Student: How does an antibody grip a site that mixes acidic side chains, exposed backbone and greasy patches?

Tutor: It has to balance charge pairing, hydrogen bonding and nonpolar packing. Here the target is a MafI family immunity protein from Pantoea. All structures and binding effects come from computation, not experiment.

Student: The target sequence is: MDINDEIREFGEGLKDRLEPSLVDFALGYLGFSENVVAFETLCDHIADHDVVISKGEYTQVLKIVNDLGLEIDSRYTYINPEK

The starting antibody Fv is: VH: DVQLQESGPSLVKPSQTLSLTCSVTGDSITRDPWSWIRKFPGNRLEYMGFVKKGGKTYYNPSLKSRISITRDTSKNQYYLDLNSVTTEDTATYYCANLDKGYWGQGTLVTVSA VL: DIVLTQSPATLSVTPGNSVSLSCRASQSVEILLHWYQQKSHESPRLLIKYATQLMSGIPSRFSGSGSGTDFTLSINSVETEDFGMYFCQQLFEKPFTFGGGTKLEIK

The predicted pose of the binder on its target:
């Protein structure tokens, strides 16, 4: 699976809880080979709009963080699911 | 050198509100999430909640509408209010930044008639 | 809530020997697990973040391993200063629950 496909799949799945235009804005960076910016923008939108994500979606986040070579920090540890 | 210091009363009567302050020096509270945690007699730790960027909060559902966490970025302080306390709220209360590993020394609050 | 079960509850060891402390999660927490040391009348001290990352200033005799549901804190050649309580905490799902702790004591 291409990392851009992983980011797109994750972002498209958020459209029922996050304004589609915000998702499309973030995913637009993939067209400019800016996959880190696209992913970081999606995660910032999740945090800023208090979007609740599922355990499966959070597993996708952690996989993408690893696949992009990013370090786990507060951007990713606080968008996690809630009970 | 980052320091977190809890302050507030050590004795609170049942049904009252427990109010604590965390004063932070050496780092700004504006961007990171900043947490409250408590430790009951018998060494059980409970995560209470956090306040983060924009003043947004998370509260442990076990505390529901009893808890409020707020902040004052101009004083670099954040606060815990716990309403309608009972003796079961007797604990040592800590403020913390979990990702950076900063913890205050803790303050024991006893709830007793 | 994700339940973290630490074992053993108490571990008696002679200084110089090595030990392993277990933390088992009721569901996968991936690598989002912290280890703390807490001595009497002190606040928790973060030893290991994200399962394996040793915090600055923590002796190299401490190490963390595991992912998913089974995690281990290892102390190679225990020193007298290491005695106290050890807690794990998961950060995969709010609320960020803690384990019940393992008391490390002198044999």
């Amino acid at each position: 699976m291409d990392i851009n496909d992983e980011i797109r799949e994750f972002g498209e799945g958020l459209k029922d809880r996050l304004e589609p235009s915000l998702v499309d804005f973030a995913l637009g960076y993939l067209g400019f080979s800016e996959n880190v910016v696209a992913f970081e923008t999606l995660c910032d939108h999740i945090a800023d709009h208090d979007v609740v994500i599922s355990k499966g979606e959070y597993t996708q986040v952690l996989k993408i963080v690893n696949d992009l070579g990013l370090e786990i920090d507060s951007r990713y540890t606080y968008i996690n699911p809630e009970k | 050198d980052v320091q977190l210091q809890e302050s507030g009363p050590s004795l609170v009567k049942p049904s009252q509100t427990l109010s604590l302050t965390c004063s932070v020096t050496g780092d700004s509270i504006t961007r990171d999430p900043w947490s409250w945690i408590r430790k009951f007699p018998g060494n059980r730790l409970e995560y209470m909640g956090f306040v983060k960027k924009g003043g947004k909060t998370y509260y442990n559902p076990s505390l529901k509408s009893r808890i409020s966490i707020t902040r004052d970025t101009s004083k670099n302080q954040y606060y815990l209010d716990l309403n309608s306390v009972t003796t079961e709220d007797t604990a040592t209360y800590y403020c913390a930044n979990l990702d950076k590993g900063y913890w205050g020394q803790g303050t024991l609050v006893t709830v007793s008639a | 809530d994700i339940v973290l079960t630490q074992s053993p509850a108490t571990l008696s060891v002679t200084p110089g020997n090595s030990v392993s402390l277990s933390c088992r999660a009721s569901q996968s927490v991936e690598i989002l697990l912290h280890w703390y040391q807490q001595k009497s009348h002190e606040s928790p001290r973060l030893l290991i973040k994200y399962a394996t990352q040793l915090m600055s200033g923590i002796p190299s005799r401490f190490s963390g391993s595991g992912s998913g549901t089974d995690f281990t804190l290892s102390i190679n050649s225990v020193e007298t200063e290491d005695f106290g309580m050890y807690f794990c905490q998961q950060l995969f799902e709010k609320p960020f629950t803690f384990g019940g702790g393992t008391k490390l004591e002198i044999k």

Numbering is sequential along each chain. Antibody residues carry VH or VL, and the rest are the target's.

The first trial pairs VH K56V with VL E93L. VH K56 bonds to D50 and the D48 backbone, while VL E93 pairs with K55 and touches K83. What happens?

Tutor: The modelled interaction gets weaker. Valine only rests against D50, and leucine lies along K55 and P81 through K83. Packing apparently cannot repay the lost salt bridges.

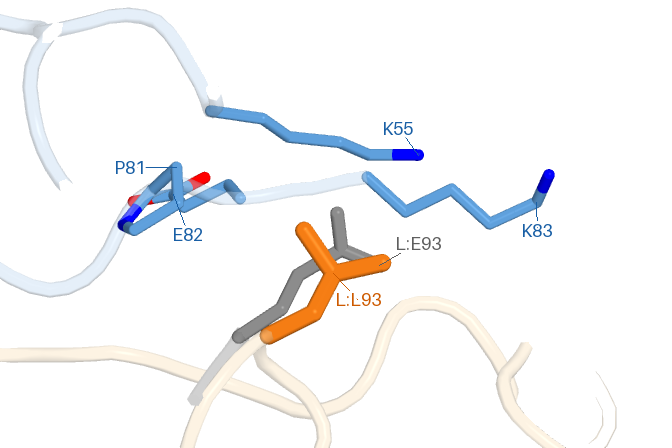
VL E93L beside K55, P81, E82 and K83, with the old side chain gray, the new orange and target residues blue. These views use one predicted model apiece and draw its polar contacts as dashes; the text follows the consensus of the predictions, so the two can differ.

Student: What about VL E93L with VH K52R, where the lysine only grazes A47 and D50?

Tutor: Predicted binding is about the same. Arginine bonds to D50 and the A47 backbone, and leucine packs as before. Either they offset each other, or the earlier loss came mainly from VH K56V.

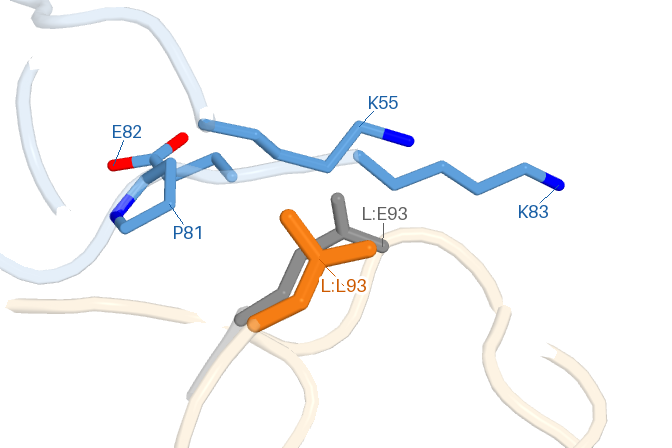
VL E93L near K55 and P81 through K83.

Student: Next, VL E93M joins VL Y50W, whose tyrosine lies against I72 and T77.

Tutor: This is a better predicted binder and becomes the working design. Tryptophan keeps that packing and hydrogen-bonds to the I72 backbone, while methionine lies along K55, P81 and E82. Either could be responsible.

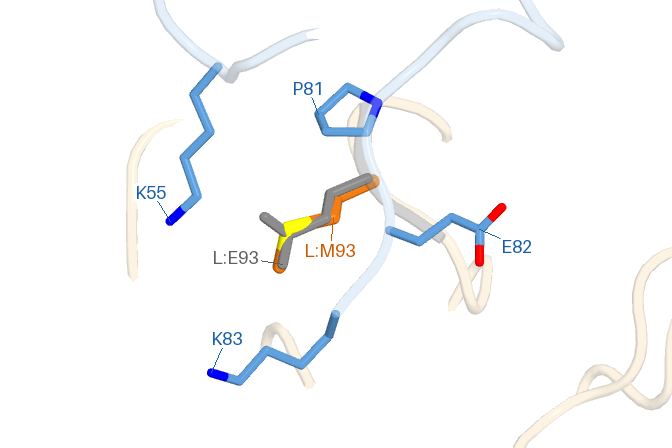
VL E93M with K55 and P81 through K83.

Student: Suppose VL W50Y and VL M93E undo those mutations, alongside VL Q53T at a position without steady contact?

Tutor: That is predicted to bind worse. Glutamate regains K55 and tyrosine bonds to T77, but the I72 backbone bond disappears. Threonine stays out of contact, so the reversions probably matter more.

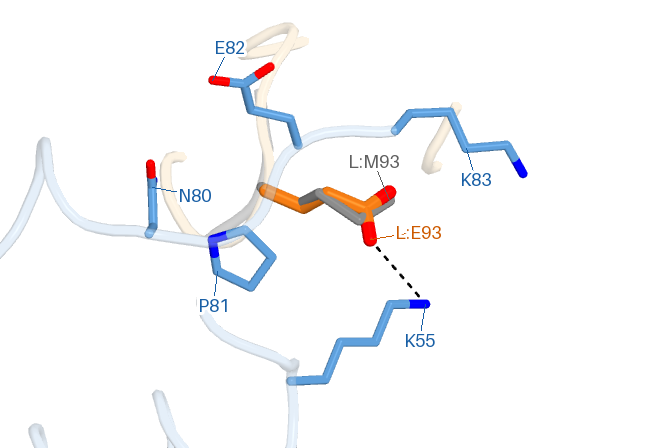
VL M93E beside K55 and N80 through K83.

Student: And VL W50Y, again at I72 and T77, with VH P33D, where proline meets Y78?

Tutor: They are predicted to destabilize the complex greatly. Both still pack, but backbone hydrogen bonds to I72, S74 and Y78 vanish. A carboxylate may be poorly suited to lying against Y78's ring.

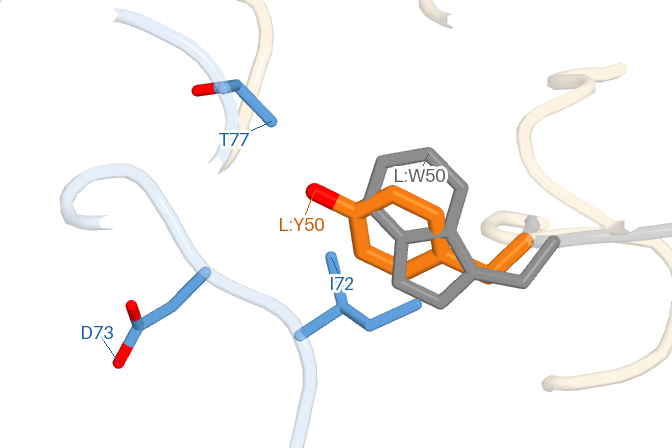
VL W50Y near I72, D73 and T77.

Student: Now take VH P33V, VH G54K and VH D99N. The proline touches Y78, the glycine has no steady partner, and the aspartate bonds to T77 and the S74 backbone.

Tutor: The modelled interaction gets stronger, and all are carried forward. Valine keeps Y78, lysine forms a salt bridge with D48, and asparagine bonds to T77 and Y78. Added positive charge plausibly suits this acidic surface, though no mutation is tested alone.

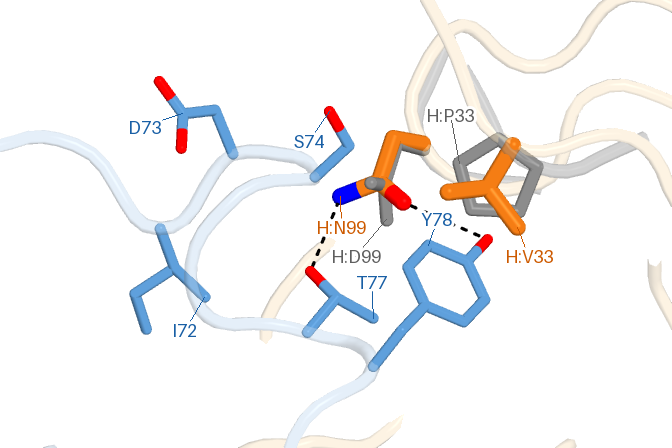
VH D99N and VH P33V among S74, T77 and Y78.

Student: How about VL L32I and VL F96M? The leucine contacts Y58 and L62, the phenylalanine Y78 and N80.

Tutor: The pair is predicted to stabilize the complex and joins the working design. Isoleucine keeps only L62, and methionine only Y78. Elsewhere VL K94 regains a bond to N80 and other contacts shift, but nothing clearly explains the gain.

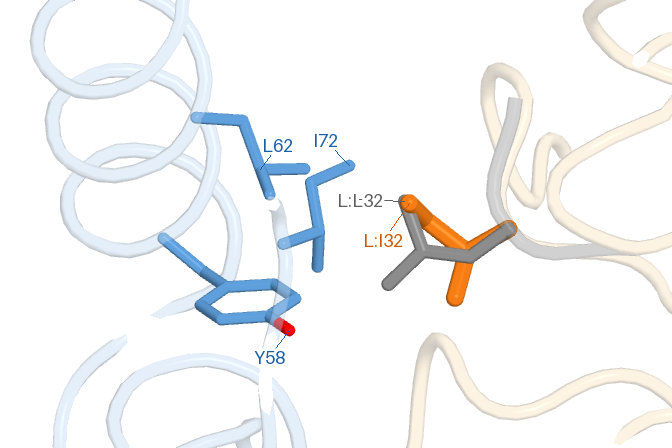
VL L32I beside Y58, L62 and I72.

Student: VH N99 bonds to T77, and VL M96 touches Y78. What do VH N99L and VL M96L do?

Tutor: The modelled interaction hardly changes, so neither is kept. VH L99 packs against D73, S74, T77 and Y78, while VL L96 barely reaches the target. Broader packing may compensate for the lost bond.

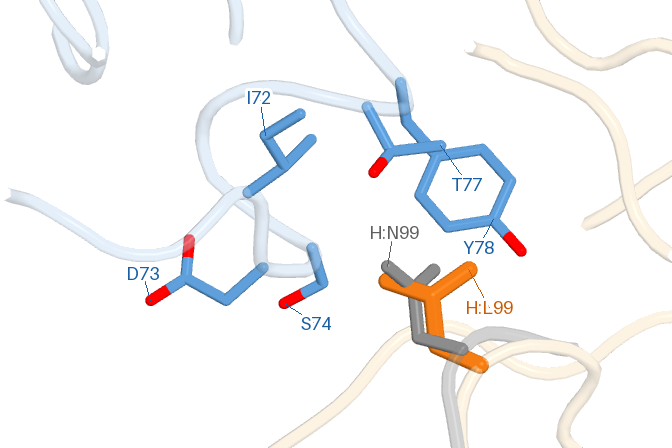
VH N99L with D73, S74, T77 and Y78.

Student: Then VL F92T and VL M93Q? The phenylalanine rests on K55, Y58 and L62, the methionine on K55 and P81 through K83.

Tutor: The variant is a much poorer predicted binder. Neither replacement holds a steady contact. Position VL 93 accepts glutamate in other designs, so I suspect mainly the loss of the large ring.

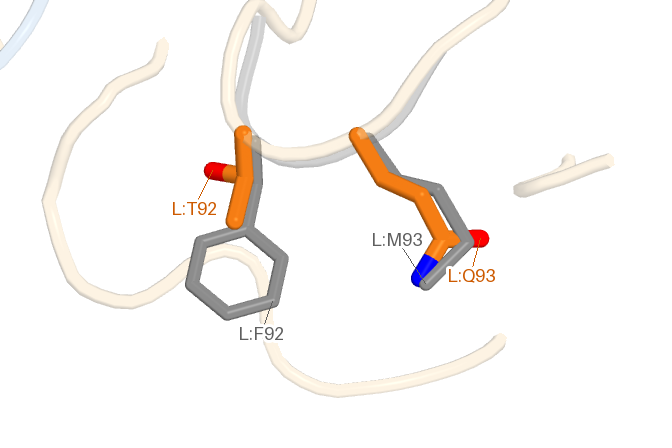
VL M93Q and VL F92T, with the old binder laid onto the new pose and no target residue close enough to draw.

Student: What of VH D32M and VH F50L, where aspartate bonds to S74 and phenylalanine packs against Y78?

Tutor: Predicted binding is far worse, and no reliable arrangement emerges. Methionine cannot reproduce that hydrogen bond and leucine offers no ring, but these remain chemical guesses.

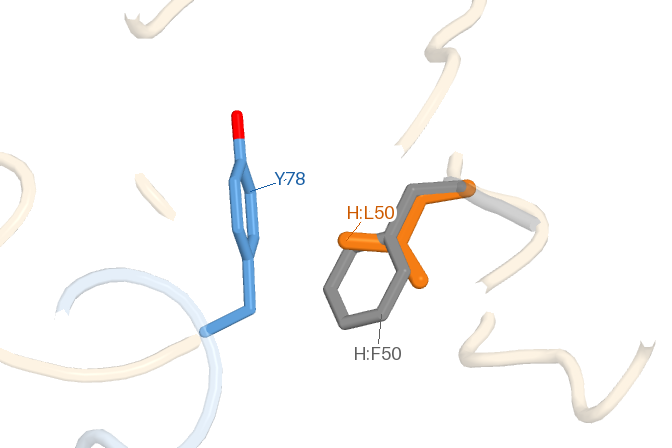
VH F50L near Y78, with the variant laid onto the earlier design's pose.

Student: Consider VL M93E, at K55 and P81 through K83, with VL K94R. That lysine residue bonds to the backbone of Y78, N80, P81 and K83.

Tutor: Predicted binding stays roughly level, and the working design stands. Arginine preserves those bonds and adds a salt bridge to E82, while glutamate pairs with K55. The new pairs may merely offset lost packing and the cost of shedding water.

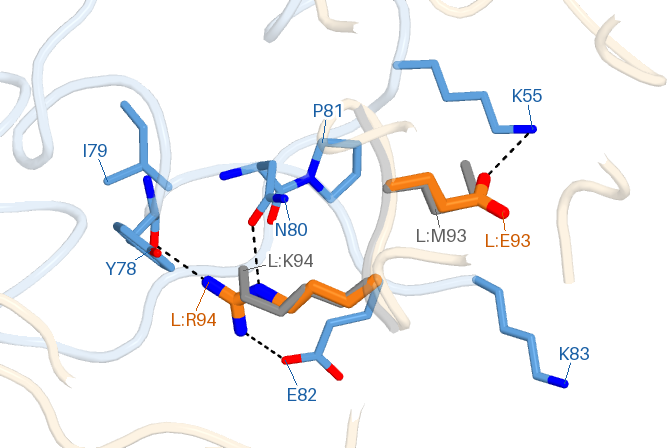
VL K94R and VL M93E with K55 and Y78 through K83.

Student: What if VL K94N alters that same position, with VH V33M and VH F50V? The valine touches S74 and Y78, the phenylalanine Y78.

Tutor: The modelled interaction gets much weaker, leaving the placement uncertain. Asparagine may be too short for lysine's bonds, and both VH mutations could disturb the fit around Y78.

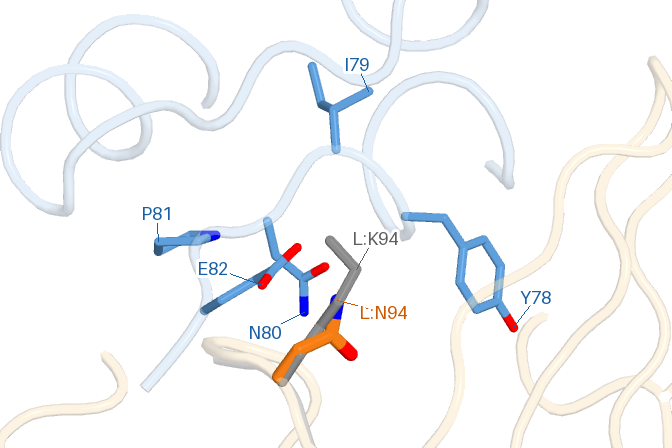
VL K94N beside Y78 through E82, with the variant laid onto the earlier design's pose.

Student: And VH N99D, at the T77 contact, with VL K94P in that backbone network?

Tutor: These are predicted to destabilize the complex severely, with no dependable structure. Earlier designs tolerate VH D99, so proline is the likelier cause: it lacks both a backbone NH and lysine's amine.

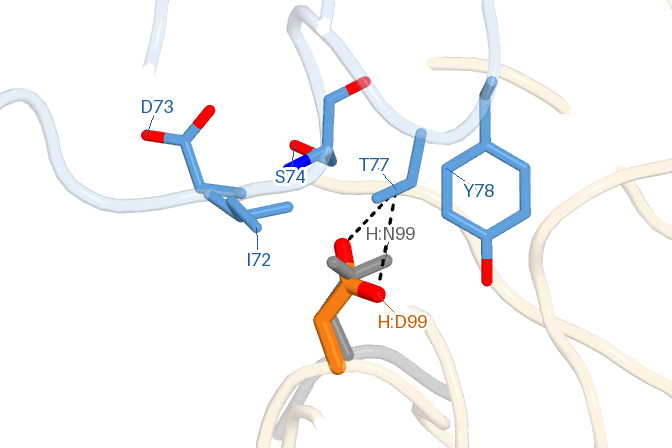
VH N99D near S74, T77 and Y78.

Student: Take VL I31V, VL I32N and VL L91I. The isoleucines respectively graze I72 and contact L62, and the leucine touches T77 while its backbone bonds to N80.

Tutor: This is a far poorer predicted binder, with no trustworthy contacts to inspect. Asparagine may suit greasy L62 badly, or branching near the backbone at VL 91 may disturb the loop.

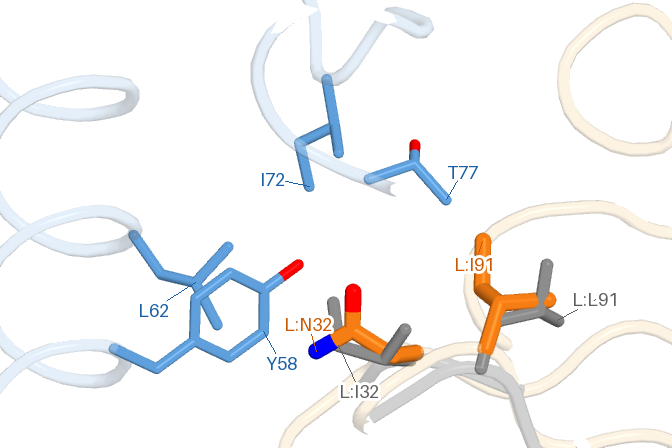
VL L91I and VL I32N near L62 and T77, with the variant laid onto the earlier design's pose.

Student: What about VH F50Q and VL F92I, replacing the rings against Y78 and against K55, Y58 and L62?

Tutor: It is predicted to bind far worse, and its position is unresolved. Both rings probably supply useful broad surfaces, although neither is ever replaced alone.

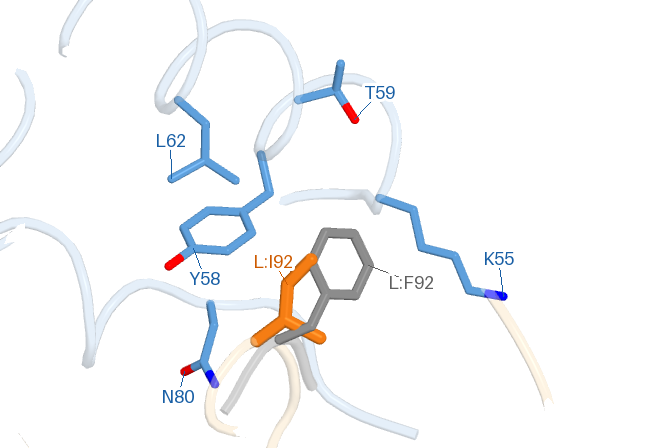
VL F92I near K55, Y58 and L62, with the variant laid onto the earlier design's pose.

Student: Which design is best overall?

Tutor: The one combining VH P33V, G54K and D99N with VL L32I, Y50W, E93M and F96M, a far better predicted binder than the start: VH: DVQLQESGPSLVKPSQTLSLTCSVTGDSITRDVWSWIRKFPGNRLEYMGFVKKKGKTYYNPSLKSRISITRDTSKNQYYLDLNSVTTEDTATYYCANLNKGYWGQGTLVTVSA VL: DIVLTQSPATLSVTPGNSVSLSCRASQSVEIILHWYQQKSHESPRLLIKWATQLMSGIPSRFSGSGSGTDFTLSINSVETEDFGMYFCQQLFMKPMTFGGGTKLEIK

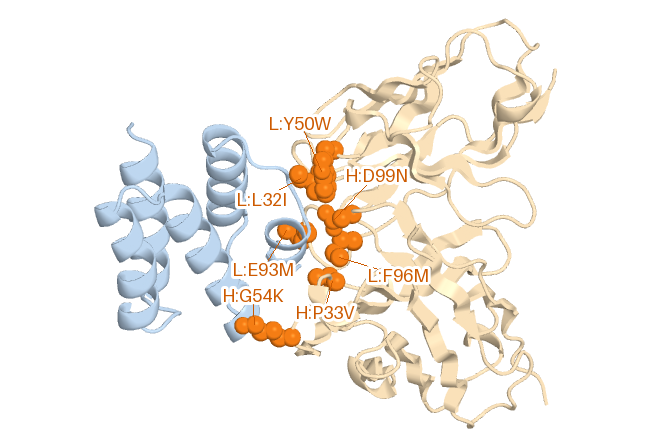
The final complex, target pale blue and binder pale orange, with changed side chains as orange spheres.

Student: So what does this target want?

Tutor: The predictions favor lysines at VH 52, 54 and 56 facing A47, D48 and D50, and lysine or arginine at VL 94 for the backbone around N80. They favor phenylalanine at VH 50 against Y78 and at VL 92 against Y58 and L62, with tryptophan at VL 50 beside I72. Nonpolar residues suit VH 33, VL 32 and VL 96, while VH 99 and VL 93 are more permissive. Though the evidence comes from combined mutations, they argue against removing the phenylalanines, putting an acid at VH 33, or placing asparagine or proline at VL 94.